# Side-chain changes in a nanobody against a bacterial response regulatory domain

## Starting design

The starting design was a 126-residue nanobody directed at a response regulatory domain-containing protein from unclassified bacteria. Residues are numbered sequentially along each chain, not by an antibody scheme.

Target: MSKIKVMFSSRPKLLSDIIRNMIERQSDMIVVGEVIDPIELIFALRDTDVDVVIITPHKANGEPRICGQLLKENPKMRILILTGESESVHIYQSGSRPEKIERPTEQIIIDVIRNHN

Starting nanobody: QVQLVESGGGLVQAGGSLRLSCAASGRTSDIISTGWFRQAQGKEREFVATIIKKSGSTYYTNSVKGRFTISRDDATNTVYLQMNSLKPEDTAIYYCAAEVFYHFGGYNLPENYNYWGQGTQVTVSS

The predicted pose of the binder on its target:
Amino acid sequence: MSKIKVMFSSRPKLLSDIIRNMIERQSDMIVVGEVIDPIELIFALRDTDVDVVIITPHKANGEPRICGQLLKENPKMRILILTGESESVHIYQSGSRPEKIERPTEQIIIDVIRNHN
Amino acid sequence: QVQLVESGGGLVQAGGSLRLSCAASGRTSDIISTGWFRQAQGKEREFVATIIKKSGSTYYTNSVKGRFTISRDDATNTVYLQMNSLKPEDTAIYYCAAEVFYHFGGYNLPENYNYWGQGTQVTVSS
């Protein structure tokens, strides 16, 4: 069974490092790359197969518009936005309203990445 | 783990042609791009060409544009470098390299390539 391919926005670095370490401990997941600015994901996803993108926003603005474009071009992909020192997770995927989970545990984040429905 | 094996090097007269092969094995599904680098005696390793697996996009250093063509055979996990109109300045050890971790804009940087072959010598005589 192939591993779940995860890509990060790597700003801010501290939060992204925490999430990266959590993902790398999972035997069914692999980190396939990073970008600094979420706008770079437009190009990265054309060159790389990715199942889940995790964005740790530098700013709150702009992320919803880029999510729409990313999902339009990558309709099977999921986008997780981790805000405010991981106080919430916003989940974006094609054909669904965005979901929000307050104060998710590590296991909840992992379950969302695994798409346990 | 990805293993890369180059072949096809040798001695050729200026103006001649060679085709290098880079056969990949192991976890080849992880490969994002495959590139060729070369190192002439006494010089640093320099970028030659790369091909992106998913998009098929190709990139070349300026000194080889129009003479070298990089291509990929998905069925055999093999990347080729067709080298035409060879010049003595193309003499070098040619290394195949594979990128399995994406970095934006870094296709020509050797530090962004995770796996390397052992190299194959190309010698162009005048």

All structures and binding outcomes described here were predicted computationally, not measured.

The nanobody's CDR3 lay along the target segment from Val31 to Val35, where binder Phe101 and Tyr102 made contact, while binder Phe104 rested on the adjoining helix at Glu40 and Phe43. CDR2 met the end of that helix and the following loop, with binder Ile52 and Ser55 at target Asp47 and binder Lys54 paired with target Asp49. In CDR1, Ile32 touched target Thr48, and Arg27 sat near the similarly charged target Lys3.

Each change below was made in the nanobody, and each mutant was built on and compared with the current lead, the best design up to that point.

## Gly105Asn

Gly105Asn in CDR3 improved predicted binding, and the mutant became the current lead. Neither residue kept a steady contact with the target, so the contacts did not explain the gain. Asparagine is less flexible than glycine and may have steadied the loop beside binder Phe104.

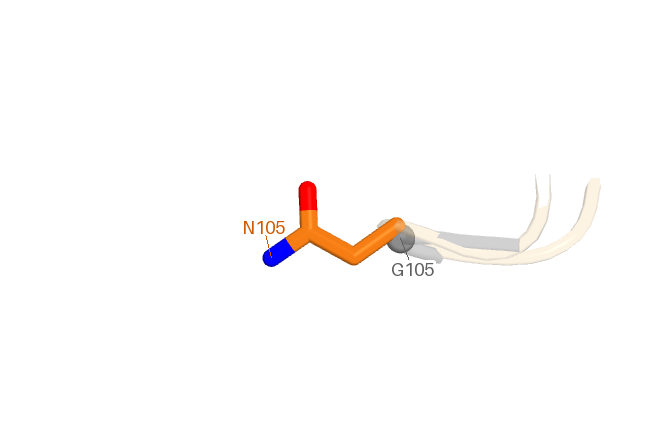
Gly105Asn is shown with the old residue in gray and the new in orange; target residues, blue in other close-ups, are too distant to be drawn. Throughout, dashed lines are the polar contacts of just the one model drawn; only those that persist from model to model count as bonds in the text.

## Phe101Ser and Tyr102Ile

Combining Phe101Ser and Tyr102Ile in CDR3 greatly reduced predicted binding. In the current lead, Phe101 lay against target Arg20 and Val31 through Glu34. Tyr102 nestled against target Met7, Val35 and Ala44, its backbone hydrogen-bonded to that of target Val32. The mutant could not be placed reliably on the target. Removing both rings probably cost much of the buried surface, although their separate contributions were not resolved.

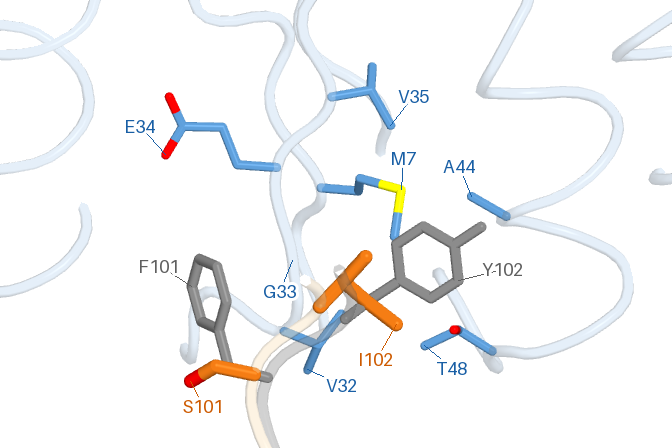
Phe101Ser and Tyr102Ile are overlaid on the earlier pose, with target Met7, Val32 to Val35, Ala44 and Thr48.

## His103Arg

Predicted binding was essentially unchanged by His103Arg, which was not retained. The CDR3 histidine had no stable target contact. Arginine formed a salt bridge with target Glu34 but also approached the positive charge of target Arg20, so attraction and repulsion may have cancelled.

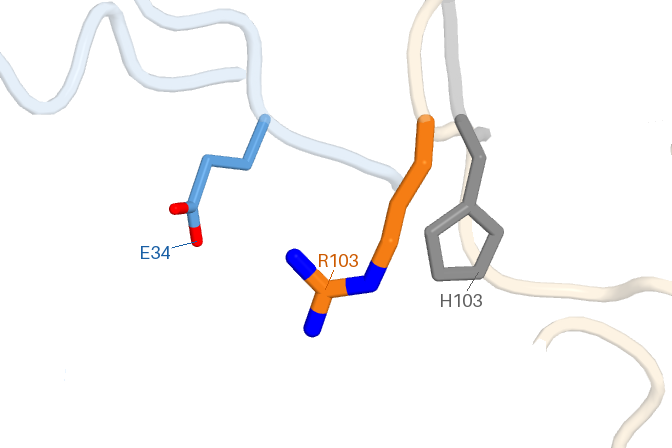
His103Arg is shown with target Glu34.

## Ser33Ala and Ser57Lys

Together, Ser33Ala in CDR1 and Ser57Lys in CDR2 improved predicted binding, and both were carried forward. Neither position contacted the target consistently in this mutant or its parent. The like-charge approach of binder Arg27 to target Lys3 disappeared, which may have helped, as may the extra positive charge on a loop facing acidic residues. Neither change could be credited individually.

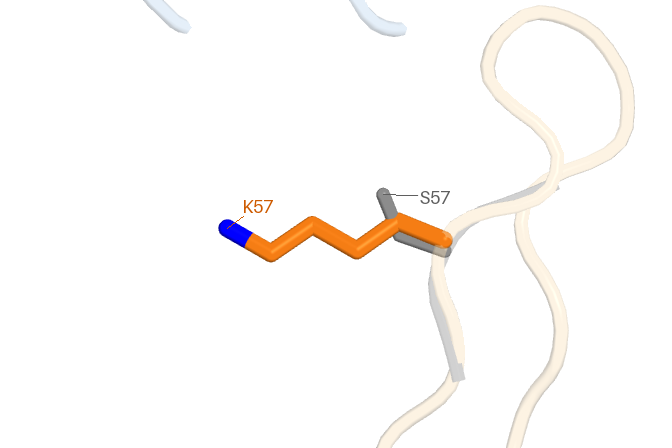
Ser57Lys is shown, with no target residue near enough to be drawn.

## Ile52His

With Ile52His in CDR2, predicted binding was reduced, and isoleucine was kept. Both side chains rested against target Asp47, leaving no obvious explanation in the contacts. The flat, polar imidazole may have fitted the space less well than the branched aliphatic chain.

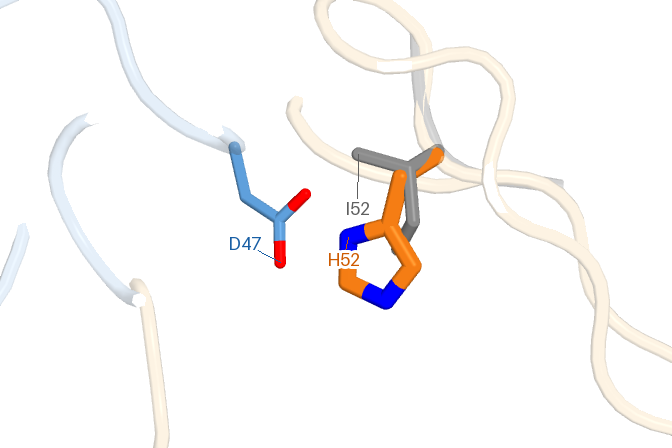
Ile52His is shown with target Asp47.

## Lys54Arg

Lys54Arg reduced predicted binding and was set aside. The CDR2 lysine lay along target Arg46 through Asp49, hydrogen-bonded to the backbone of Leu45 and Thr48, and formed a salt bridge with Asp49. Arginine preserved the salt bridge and the Leu45 bond but lost the Thr48 bond and the contact with Arg46. Charge alone thus seemed insufficient: the compact ammonium group of lysine probably suited the backbone oxygens at this helix end better than a broad guanidinium group.

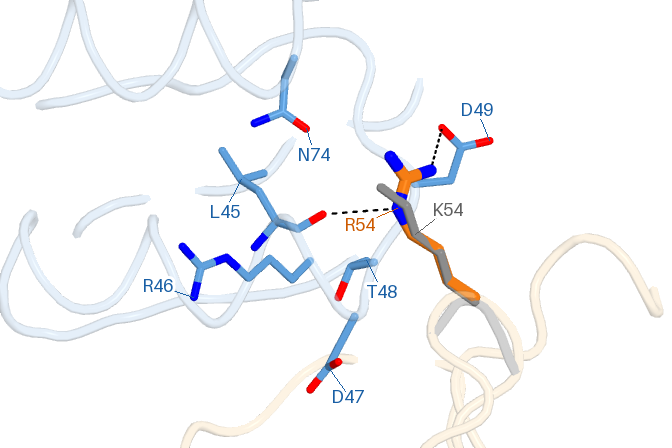
Lys54Arg is shown with target Leu45 to Asp49 and Asn74.

## Tyr102Pro

A large reduction in predicted binding followed Tyr102Pro. In the current lead, this CDR3 tyrosine contacted target Met7, Val35, Ala44 and Asp47 and made backbone-to-backbone hydrogen bonds with Val32 and Glu34. No dependable binding orientation emerged for the mutant. Proline lacks both the aromatic ring and a backbone amide hydrogen, so it probably disrupted packing and backbone pairing at once.

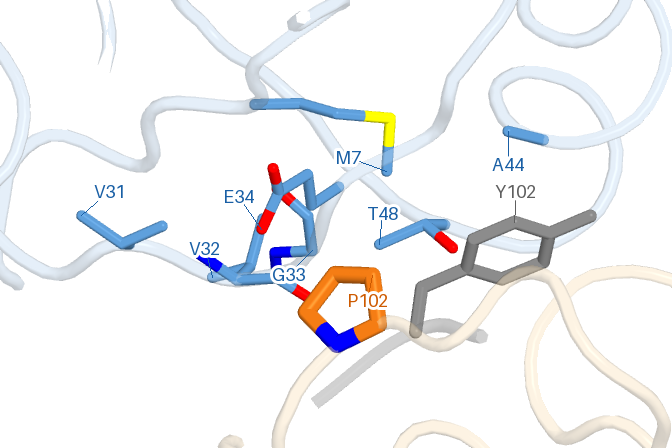
Tyr102Pro is overlaid on the earlier pose, with target Met7, Val31 to Glu34, Ala44 and Thr48.

## Glu99Leu

Predicted binding improved with Glu99Leu, making this mutant the current lead. Position 99, at the start of CDR3, had no lasting target contact with either side chain, but binder Tyr107 gained a hydrogen bond to target Asp47. The effect therefore appeared indirect. Leucine may have settled the loop differently, and removing a negative charge may have eased the approach to an acidic surface.

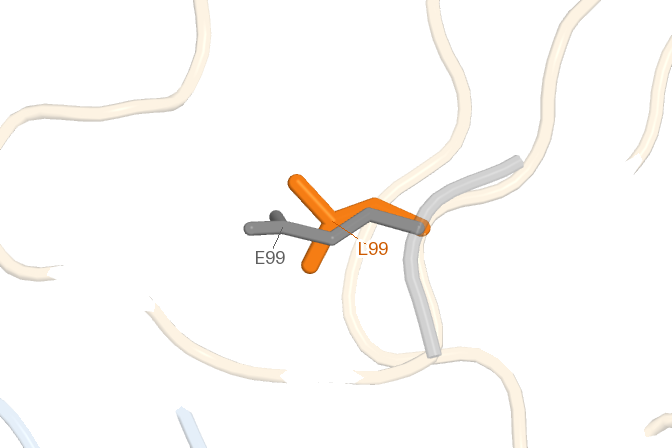
Glu99Leu is shown, with no target residue within drawing distance.

## Asn112Thr

Asn112Thr left predicted binding about the same and was not adopted. Neither residue at this CDR3 position engaged the target steadily, consistent with a neutral exchange of small polar side chains outside the interface.

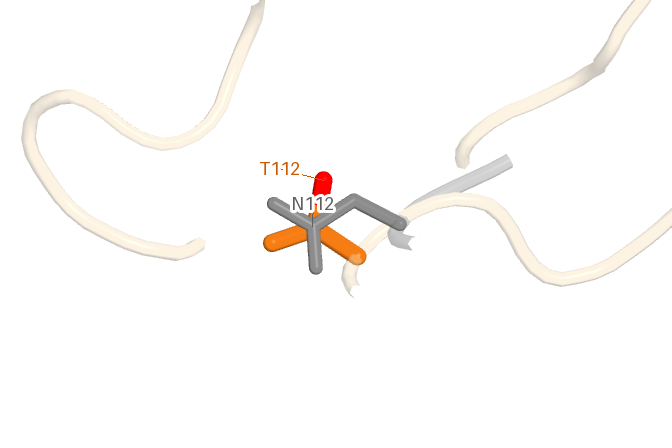
Asn112Thr is shown, with no target residue close enough to appear.

## Ile32Val and Phe104Leu

The mutant carrying Ile32Val in CDR1 and Phe104Leu in CDR3 showed sharply reduced predicted binding. Isoleucine had packed against target Thr48, whereas valine only grazed Asp47 and Thr48. Phenylalanine had covered target Glu40 and Phe43, whereas leucine merely brushed Glu40. Binder Tyr102 also lost contact with target Val35. Both replacements were hydrophobic but smaller, suggesting that size and shape mattered at one or both sites.

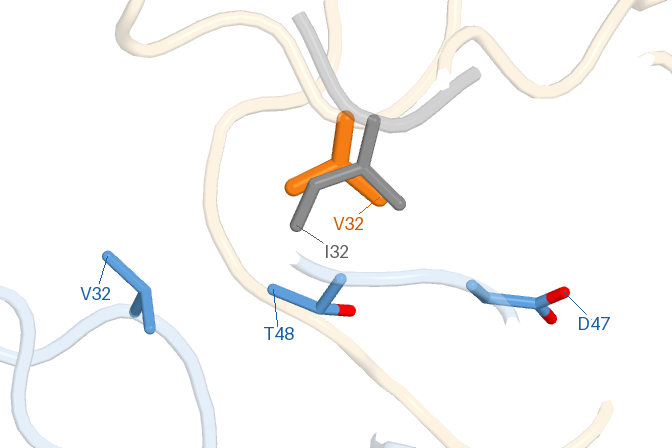
Ile32Val is shown with target Val32, Asp47 and Thr48.

## Lys57Tyr and Phe101Met

Lys57Tyr in CDR2 with Phe101Met in CDR3 reduced predicted binding markedly. In the current lead, Lys57 now formed a salt bridge with target Asp47, which tyrosine replaced with no steady contact. Of the surface covered by Phe101, methionine touched only target Val31.

Binder Tyr102 gained contact with target Asp47 but lost its backbone bond to Glu34. The hydrogen bond from binder Ser55 to Asp47 and the contact of binder Phe104 with target Phe43 also disappeared. The interface appeared to loosen along both loops, and either change could have contributed.

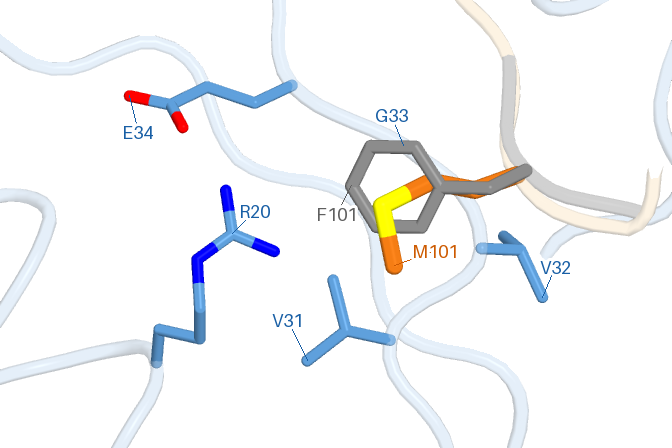
Phe101Met is shown with target Arg20 and Val31 to Glu34.

## Lys54Ser

Predicted binding was strongly reduced by Lys54Ser, and the mutant's position on the target became uncertain. Serine is short and uncharged, so it presumably could neither reach the backbone of target Leu45 and Thr48 nor replace the salt bridge to Asp49. This change alone was enough, pointing to Lys54 as an anchor.

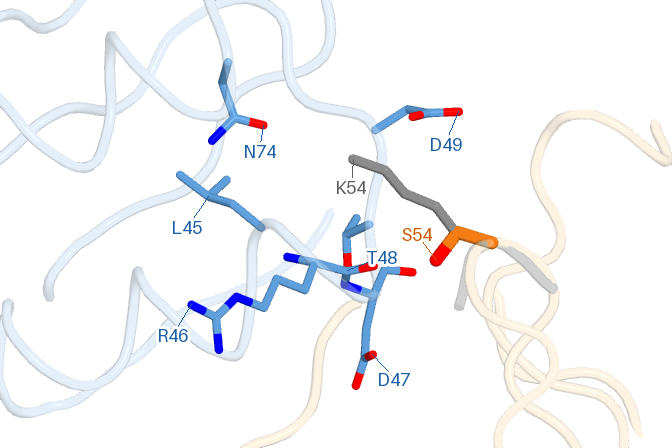
Lys54Ser is overlaid on the earlier pose, with target Leu45 to Asp49 and Asn74.

## Lys57Tyr and Phe101Trp

Pairing Lys57Tyr with Phe101Trp greatly reduced predicted binding. The salt bridge from position 57 to target Asp47 was again lost. Tryptophan still covered target Arg20 and Val31 through Gly33, but not Glu34. Binder Tyr102 and Tyr107 gained packing against target Asp47, while the hydrogen bonds from Ser55 to Asp47 and from Tyr102 to the Glu34 backbone were lost. The larger ring may have displaced CDR3, although its effect could not be separated from that of Lys57Tyr.

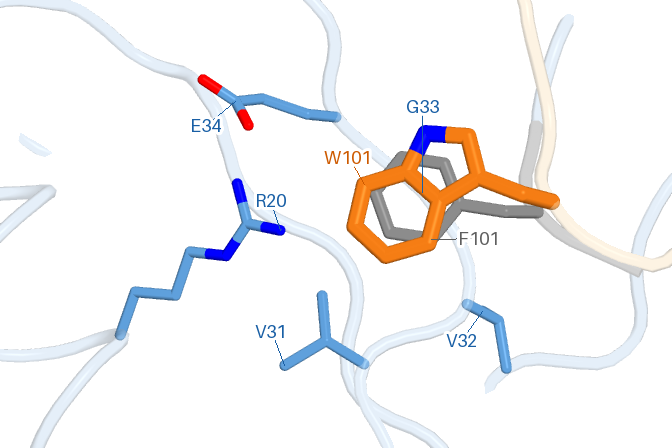
Phe101Trp is shown with target Arg20 and Val31 to Glu34.

## Phe101Leu

On its own, Phe101Leu reduced predicted binding. Leucine retained contact with target Val32 and Gly33 but not with Arg20, Val31 or Glu34. The hydrogen bonds from binder Ser55 to target Asp47 and from binder Tyr102 to the Glu34 backbone disappeared here too, even with Lys57 present. A flat phenyl ring probably fitted the surface over target Gly33 and held the neighboring contacts in register.

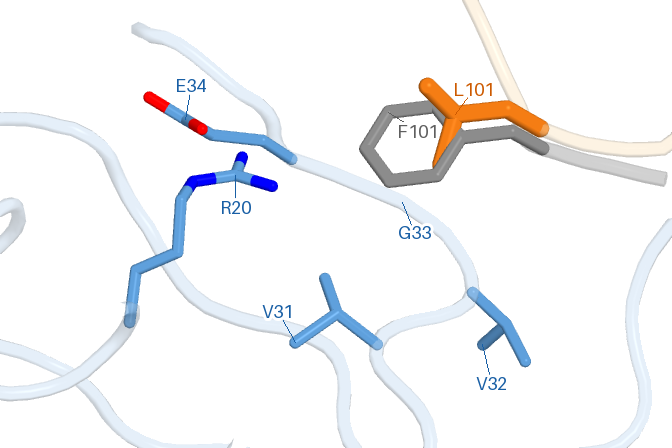
Phe101Leu is shown with target Arg20 and Val31 to Glu34.

## Lys54Gly and Phe104His

Lys54Gly in CDR2 and Phe104His in CDR3 together produced a steep reduction in predicted binding. Glycine lost the lysine's salt bridge and hydrogen bonds, leaving only faint contact with target Arg46 and Asp47. Histidine lay against target Ile36 instead of Glu40 and Phe43. Given the Lys54Ser result, losing the lysine could have sufficed, so the cost of histidine remained unclear.

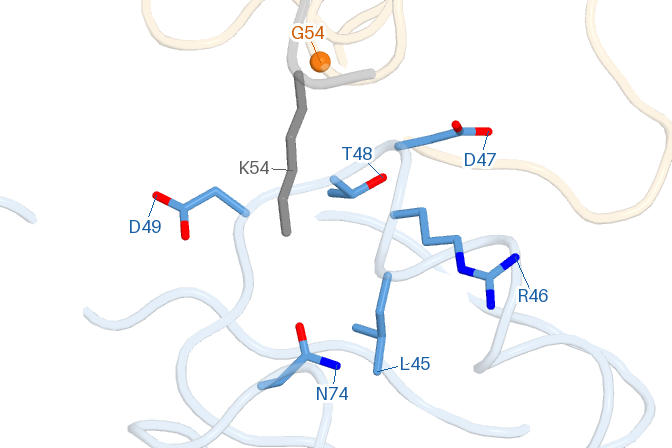
Lys54Gly is shown with target Leu45 to Asp49 and Asn74.

## Final design

The best design overall was the lead obtained with Glu99Leu, which also carried Ser33Ala, Ser57Lys and Gly105Asn. Its predicted binding was greatly improved over the start, and its interface was modelled with moderate confidence.

Final nanobody: QVQLVESGGGLVQAGGSLRLSCAASGRTSDIIATGWFRQAQGKEREFVATIIKKSGKTYYTNSVKGRFTISRDDATNTVYLQMNSLKPEDTAIYYCAALVFYHFNGYNLPENYNYWGQGTQVTVSS

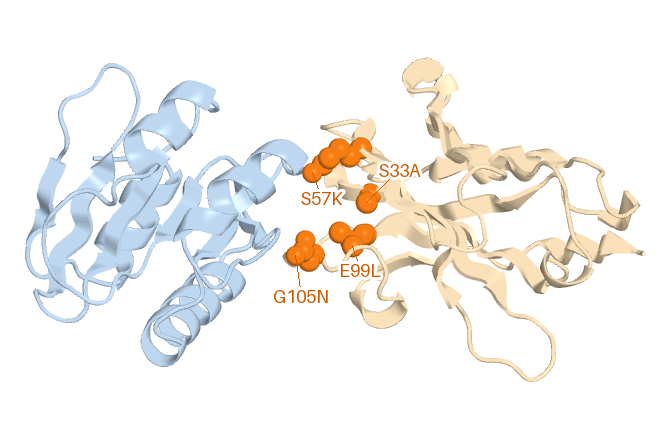
The final complex is shown with the target in pale blue, the nanobody in pale orange and side chains that differ from the start as orange spheres.

## What the predictions favored

The predictions favored keeping two anchoring regions. In CDR3, these were phenylalanine at 101 over target Arg20 and Val31 through Glu34, and tyrosine at 102, with its ring against Met7, Val35 and Ala44 and its backbone free to pair with Val32 and Glu34. In CDR2, position 54 called for lysine, bonding to the backbone of target Leu45 and Thr48 and to the charge of Asp49.

Target Asp47 was best surrounded by binder Ile52, the hydrogen-bond donors Ser55 and Tyr107, and the positive Lys57. Binder Ile32 against target Thr48 and Phe104 against Glu40 and Phe43 also appeared worth keeping, though they were altered only in double mutants.

The predictions disfavored shortening or enlarging Lys54, proline at 102, histidine at 52, and every replacement tried for Phe101, although only leucine was tested alone. A salt bridge placed beside a like charge brought no benefit. All predicted gains came from positions that initially made no steady target contact, favoring adjustment of the supporting residues while the anchors stayed intact.